A phenylalanine on a loop, near an acidic helix, marks this site on a DUF4440 domain-containing protein from Bacillota.

Target: MKEKILTLEKNLYKLEYISNKEWLEKIIDNNFSECGKSGYLFYKKDTIESLLECTEDRPIKIYNYEYKKIDEKTYLVHYITKSQDKIYYRTSIWINNLELKLLYHQATEFHEKIDLIEY

Starting antibody Fv: VH: EVKLVESGGGLVQPGGSLKLSCAASGIDFSKSKMSWVRQTPEKRLEWVAYINSLSRLIYYPDTVKGRFTISRDNAKNSLYLQMSSLRSEDTAMYYCAREWFDKDTIRYDVVWGAGTTVTVSS VL: DIQMTQSPSSLSASLGGKVTITCKASQDVKKYLAWYQHKPGKGPRLLIQYTDLLQPDIPSRFTGSGSGRDYSFSISNLEPEDIAIYYCLQYYSENTFGGGTQLEIK

Modelled complex:
Amino acid sequence: MKEKILTLEKNLYKLEYISNKEWLEKIIDNNFSECGKSGYLFYKKDTIESLLECTEDRPIKIYNYEYKKIDEKTYLVHYITKSQDKIYYRTSIWINNLELKLLYHQATEFHEKIDLIEY
Amino acid sequence: EVKLVESGGGLVQPGGSLKLSCAASGIDFSKSKMSWVRQTPEKRLEWVAYINSLSRLIYYPDTVKGRFTISRDNAKNSLYLQMSSLRSEDTAMYYCAREWFDKDTIRYDVVWGAGTTVTVSS
Amino acid sequence: DIQMTQSPSSLSASLGGKVTITCKASQDVKKYLAWYQHKPGKGPRLLIQYTDLLQPDIPSRFTGSGSGRDYSFSISNLEPEDIAIYYCLQYYSENTFGGGTQLEIK
Repeated sequence: MKEKILTLEKNLYKLEYISNKEWLEKIIDNNFSECGKSGYLFYKKDTIESLLECTEDRPIKIYNYEYKKIDEKTYLVHYITKSQDKIYYRTSIWINNLELKLLYHQATEFHEKIDLIEY
Repeated sequence: EVKLVESGGGLVQPGGSLKLSCAASGIDFSKSKMSWVRQTPEKRLEWVAYINSLSRLIYYPDTVKGRFTISRDNAKNSLYLQMSSLRSEDTAMYYCAREWFDKDTIRYDVVWGAGTTVTVSS
Repeated sequence: DIQMTQSPSSLSASLGGKVTITCKASQDVKKYLAWYQHKPGKGPRLLIQYTDLLQPDIPSRFTGSGSGRDYSFSISNLEPEDIAIYYCLQYYSENTFGGGTQLEIK
């Protein structure tokens, strides 16, 4: 499960996957929401539409990946990404009711000094 | 200045076909979300087709699904609506619309053409 | 599909008065709710987006509010130029108009 979710998180930064509407509809929960660098809330339809307009991979590496099963169906992951001169602490919640789906994503600008370990 | 000009409307018999065109200028058409919207004689507005900038998301309501096809030619800054199996209830003024959404400010905007009339009658 | 129930279908009001139009969505539209004005011989005109965000050059006497499934639109200090059909539009999922409200001024 830990490696499966890590792979899915990586795939959400790859054009090959995010240009595929059927894959996005499958992997993102209907109740999905996110709040990222812009500071606005976005929902499943917003996120799919935005991803379907991407023309290139985002060259993002995942650092310091942490995984925790918090209940029978629910998984919490944290990781760090780097963008230009800023570091973002990211949180995702995945649920596995019948299929594994992304329920929530948060990105927060991170100011703590930390050793980055690529995953 | 954004400008949208629809053409191709006219009188057509039930069961017939018609192709509408929309010429866009004053925008980066290759990055634009485009739609066809119609106003019926009863003054109802209906969103009848949507296409994103890369043609990766296309939407039709059930009322026209299977009969209408939206397409775009980004090299010609042109939007199209191919209509087939036309019915009397498809009689309307058809508008080309360009949607803009700025996710950084939650700003939504729409630009409309003046419309082209489609009449489906025996 | 998200259905939009717009009320009332028609209104008659006096110059300088205030009117309120409502829209109810069949599900939560996350404040992705716009209000349009449509006059004969012209394309529709966007007045308000995201429930209450007024478009540039639209007078502040036009207002919107709401959340979830329930949204309202008001025009204060009615002027003769406000005679039009008004529509709500949800754009959370697959863009759906309300049925429209014809405003008359007497």

All structures and binding changes here are computed, not measured. Numbering is sequential along each chain; residues labelled heavy or light are the antibody's, and all others are the target's. Each trial is compared with the parent sequence, the best design so far.

## Trial 1: Heavy 56, 57 and 105

Tryptophan in place of heavy Arg56 and Thr105, with tyrosine in place of heavy Leu57, brings a large predicted loss. In the parent's CDR-H2, heavy Arg56 hydrogen-bonds to the backbone of Leu52 and Cys54, while heavy Leu57 rests against Lys21, Glu49 and Leu52. Heavy Thr105 has no stable contact. The variant cannot be placed reliably; bulky rings may fit poorly here.

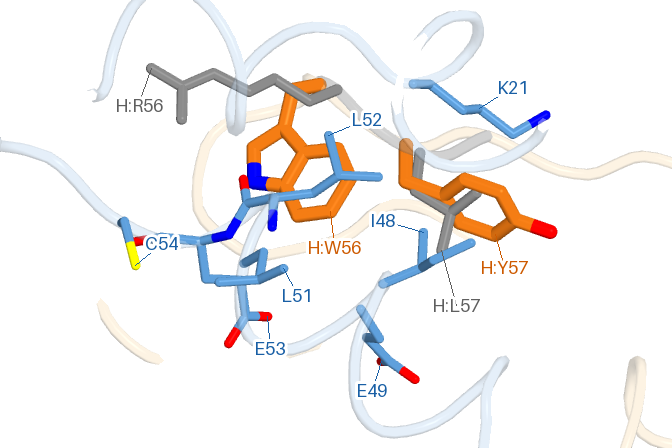
Tryptophan and tyrosine at heavy 56 and 57, overlaid on the parent pose near Glu49, Leu52 and Cys54, with old side chains gray, new ones orange and target residues blue. Here and below, any dashes link polar atoms that lie close in one sampled model; only those that persist from model to model count as bonds in the text.

## Trial 2: Heavy 103 and 106

With isoleucine in place of heavy Lys103 and glutamate in place of heavy Ile106, the modelled interface deteriorates sharply. Both original CDR-H3 residues lie against Phe42, and heavy Ile106 also meets Tyr40. No dependable pose emerges, possibly because a carboxylate suits these rings poorly.

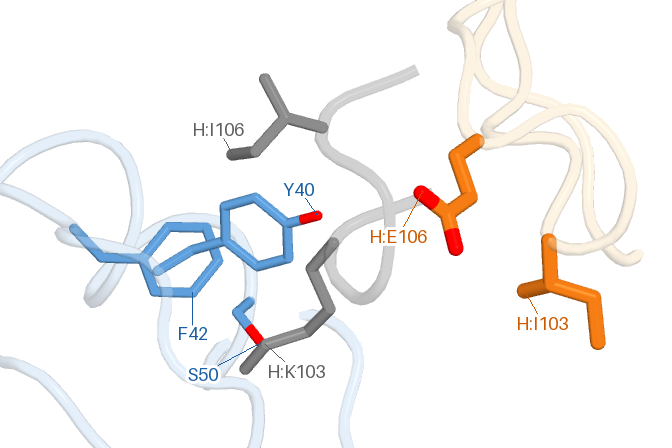
Isoleucine and glutamate at heavy 103 and 106, overlaid on the parent pose near Tyr40 and Phe42.

## Trial 3: Heavy 50 and light 30

Lysine in place of heavy Tyr50 and methionine in place of light Lys30 have a strongly negative predicted effect. The original residues hydrogen-bond to Glu49 and lean on Tyr43, respectively. Lysine might seem a natural partner for glutamate, but the variant's pose is uncertain, and neither mutation can be singled out.

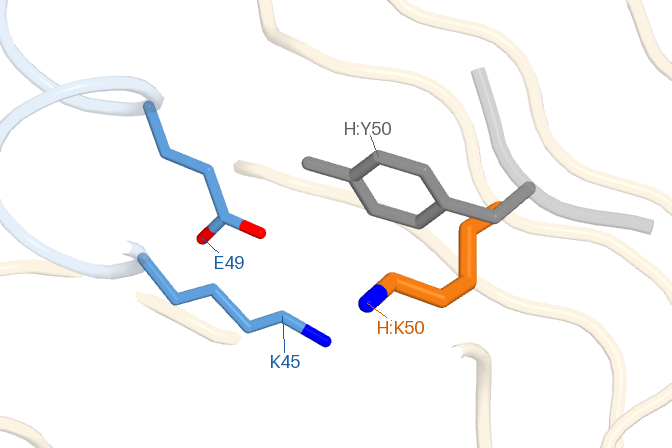
Lysine in place of heavy Tyr50, with Lys45 and Glu49.

## Trial 4: Heavy 103 and light 91

Tryptophan in place of heavy Lys103 and serine in place of light Tyr91 yield a predicted gain. The lysine rests only on Phe42, whereas the broad indole also covers Asp46, Glu49 and Ser50 and hydrogen-bonds to Glu53. Light 91, previously without a stable contact, forms a backbone hydrogen bond to Lys45. Although heavy Lys33 stops packing against Glu53, both mutations carry forward.

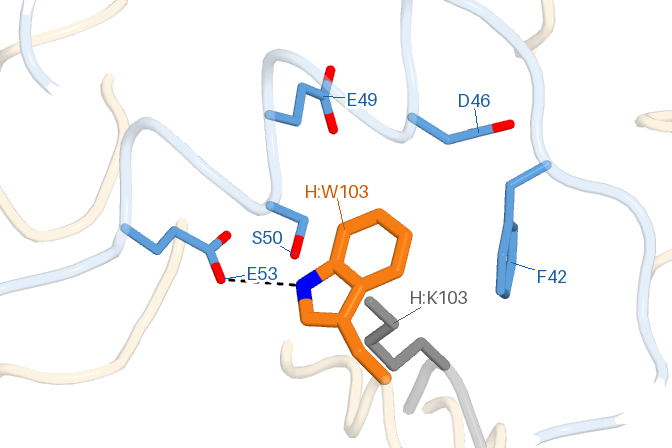
Tryptophan in place of heavy Lys103, with Phe42, Asp46, Glu49, Ser50 and Glu53.

## Trial 5: Heavy 103, light 30 and 32

Lysine in place of heavy Trp103, arginine in place of light Lys30 and glutamine in place of light Tyr32 leave the modelled interface about as good as before. The lysine keeps Phe42 and trades the indole's helix contacts for a salt bridge to Glu34. The arginine still meets Tyr43, and the glutamine retains the hydrogen bond to Asp46 without the ring's packing. Heavy Asn52 gains hydrogen bonds while heavy Lys33 loses a salt bridge, so opposing effects may cancel. The parent sequence stays.

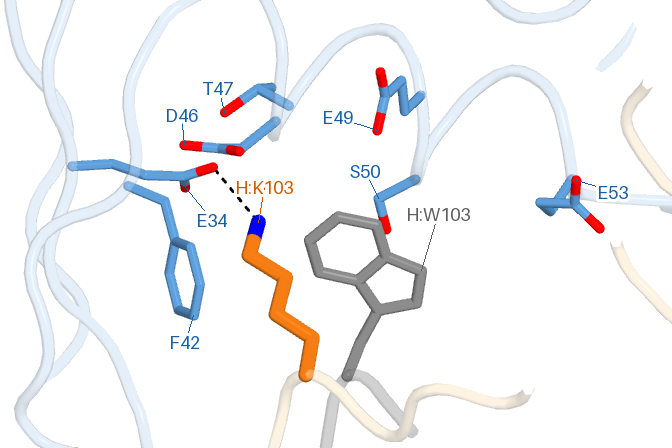
Lysine in place of heavy Trp103, with Glu34, Phe42 and Glu53.

## Trial 6: Light 93

With glycine in place of light Ser93, the modelled interface improves. The serine only grazes Lys45, but glycine makes a backbone hydrogen bond to it, perhaps because its flexibility lets CDR-L3 settle closer. Heavy Tyr50 also picks up a hydrogen bond to Glu49. The glycine joins the parent sequence.

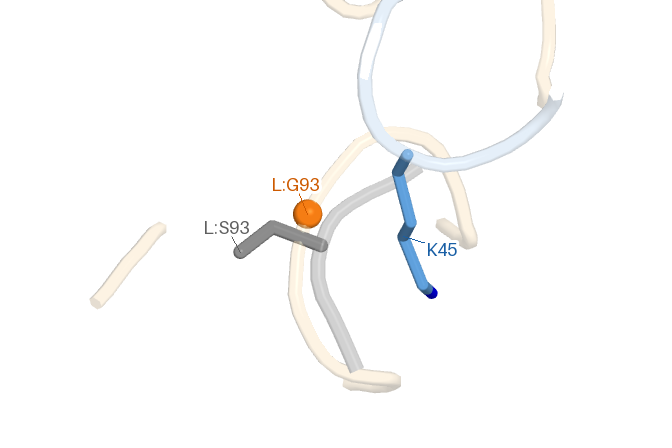
Glycine in place of light Ser93, with Lys45.

## Trial 7: Heavy 103, light 32 and 53

Lysine in place of both heavy Trp103 and light Tyr32, with isoleucine in place of light Leu53, produces a predicted loss. Light Lys32 forms a salt bridge to Asp46 but gives up the tyrosine's packing. Heavy 103 retains only Phe42, and heavy Tyr50 loses its bond to Glu49. Light 53 has no stable contact either way.

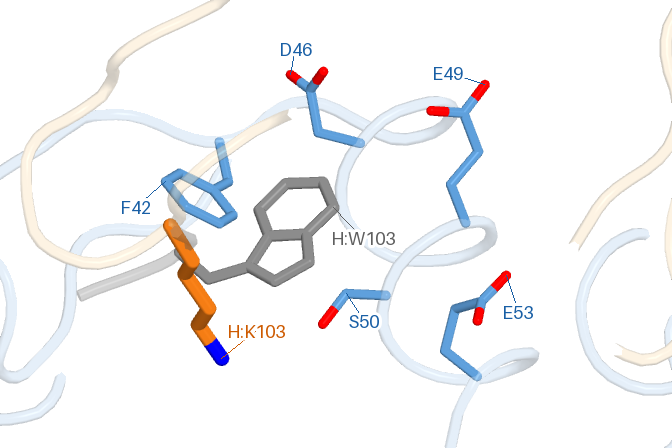
Lysine in place of heavy Trp103, with Phe42, Asp46 and Glu49.

## Trial 8: Heavy 103

The predicted effect of lysine in place of heavy Trp103, alone, is negative. A salt bridge to Glu34 replaces the indole's helix contacts, while heavy Tyr50 and Arg56 lose hydrogen bonds to Glu49 and Leu52. This isolates tryptophan's contribution: even beside acidic residues, broad coverage appears more useful than positive charge.

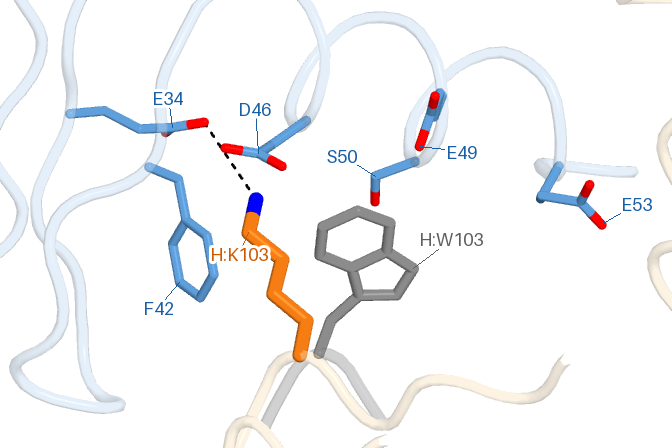
Lysine in place of heavy Trp103, with Glu34, Phe42 and Glu49.

## Trial 9: Light 53

Isoleucine in place of light Leu53 has a neutral predicted effect. Neither isomer holds a contact from this CDR-L2 position, so leucine stays.

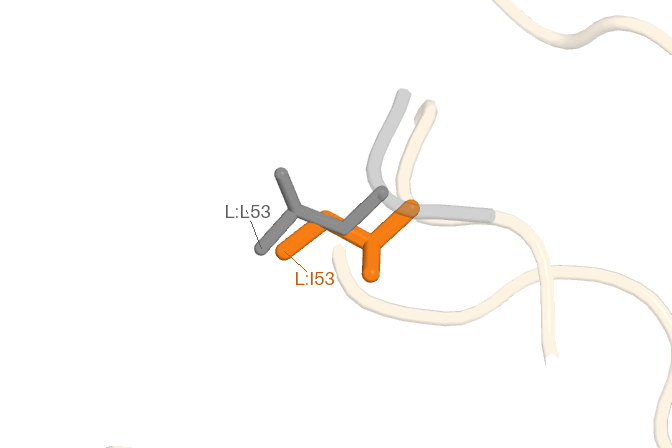
Isoleucine in place of light Leu53, with no target residue close enough to draw.

## Trial 10: Heavy 57 and 104, light 92

A large predicted loss follows lysine in place of heavy Leu57, tyrosine in place of heavy Asp104 and glutamine in place of light Tyr92. Heavy 57 loses its contacts, light 92 leaves Tyr43, and the antibody adopts another pose. Heavy 104, formerly brushing Lys37 and Ser38, now lies among Ile60, Thr81, Tyr88 and Arg90. These new contacts apparently cannot replace the original fit.

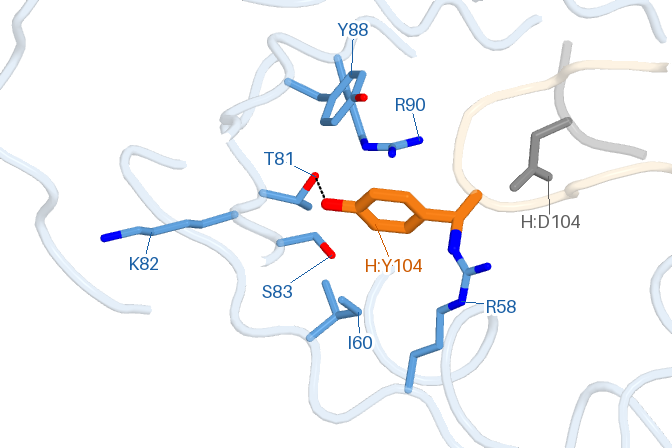
Tyrosine in place of heavy Asp104 near Thr81, Tyr88 and Arg90, with the parent overlaid on the new pose.

## Trial 11: Heavy 108

Arginine in place of heavy Tyr108 gives essentially no predicted change. Neither residue engages the target. Heavy Phe101 leaves Phe42, and light Ser91 and Gly93 lose their bonds to Lys45, so the contacts do not explain the even result. The parent sequence stays.

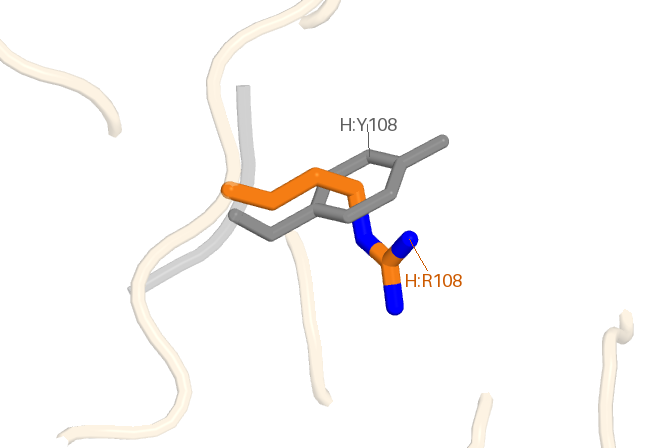
Arginine in place of heavy Tyr108, with no target residue close enough to draw.

## Trial 12: Heavy 104

With glutamine in place of heavy Asp104, the modelled interface holds level. Both side chains skim Lys37 and Ser38, and glutamine also brushes Tyr40, probably too lightly to matter. Aspartate remains.

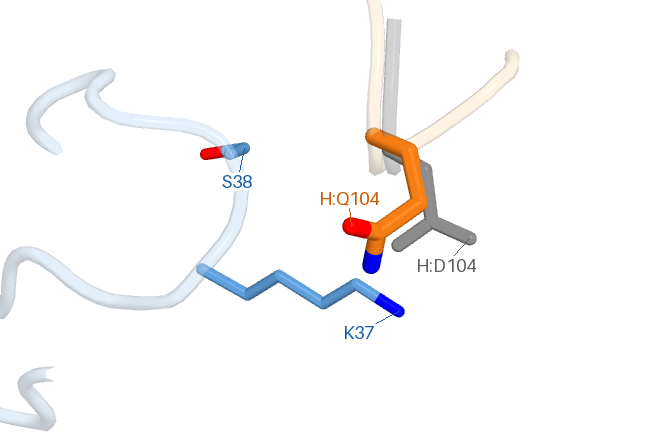
Glutamine in place of heavy Asp104, with Lys37 and Ser38.

## Trial 13: Heavy 50, 104 and 106

Asparagine in place of heavy Tyr50, arginine in place of heavy Asp104 and leucine in place of heavy Ile106 make the modelled interface deteriorate severely. No reliable pose is found. Asparagine may be too short to reach Glu49, arginine may repel Lys37, or leucine may fit Tyr40 and Phe42 less well.

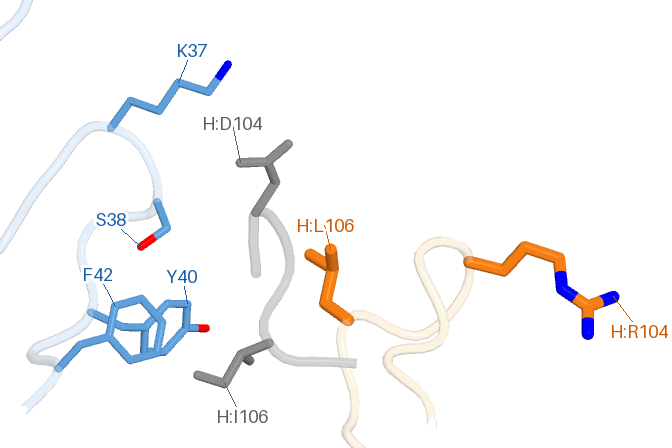
Arginine and leucine at heavy 104 and 106, overlaid on the parent pose near Lys37, Tyr40 and Phe42.

## Trial 14: Heavy 108, light 31 and 32

Arginine in place of both heavy Tyr108 and light Lys31, with glutamine in place of light Tyr32, brings a predicted gain. Neither arginine nor its predecessor holds a contact, and glutamine keeps the bond to Asp46 while shedding the ring's packing on it and Tyr43. Heavy Phe101 leaves Phe42, but heavy Asp104 gains a salt bridge to Lys37. The benefit may be indirect and cannot be assigned to one mutation. All three are kept.

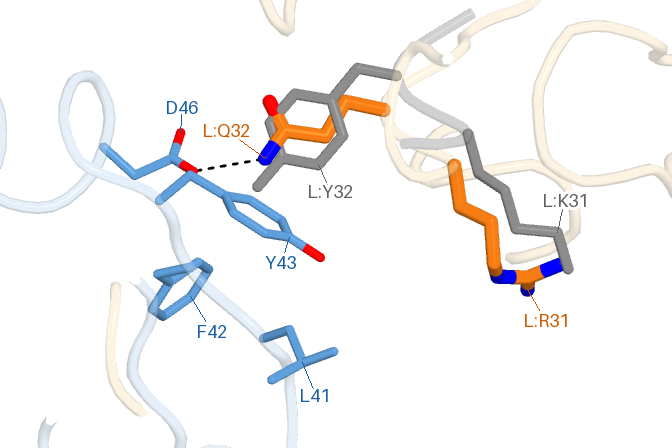
Arginine and glutamine at light 31 and 32, with Phe42, Tyr43 and Asp46.

## What the target wants

The best design carries heavy Trp103 and Arg108 with light Arg31, Gln32, Ser91 and Gly93, a large predicted gain over the start.

Final sequence: VH: EVKLVESGGGLVQPGGSLKLSCAASGIDFSKSKMSWVRQTPEKRLEWVAYINSLSRLIYYPDTVKGRFTISRDNAKNSLYLQMSSLRSEDTAMYYCAREWFDWDTIRRDVVWGAGTTVTVSS VL: DIQMTQSPSSLSASLGGKVTITCKASQDVKRQLAWYQHKPGKGPRLLIQYTDLLQPDIPSRFTGSGSGRDYSFSISNLEPEDIAIYYCLQSYGENTFGGGTQLEIK

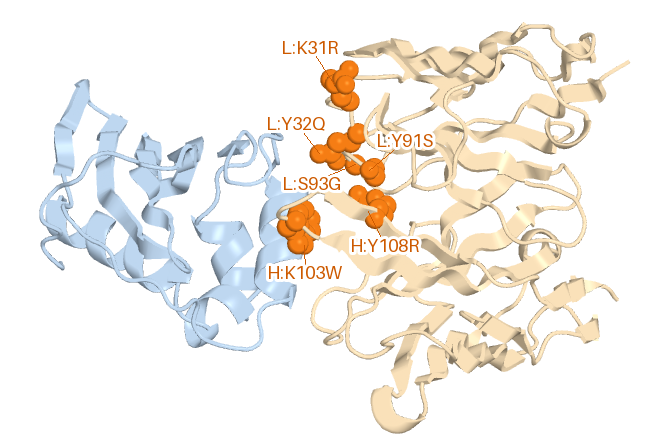
The final complex, target pale blue and antibody pale orange, with mutated side chains as orange spheres.

The predictions favor tryptophan at heavy 103, spanning Phe42 and the acidic helix, and glycine at light 93, whose backbone joins that of light Ser91 in bonding to Lys45. Around them, the model supports polar partners for charged residues: heavy Lys33 for Glu49 and Glu53, heavy Tyr50 for Glu49, light Gln32 for Asp46 and heavy Asp104 for Lys37. Heavy Arg56 bonds to the target's backbone, while heavy Leu57, heavy Ile106 and light Tyr92 supply nonpolar surface against Leu52, Tyr40 and Tyr43, respectively.

The predictions argue against lysine at heavy 103. They also discourage bulky rings at heavy 56 and 57 and replacing heavy Tyr50, Leu57 or Ile106, although those warnings rest on combined mutations.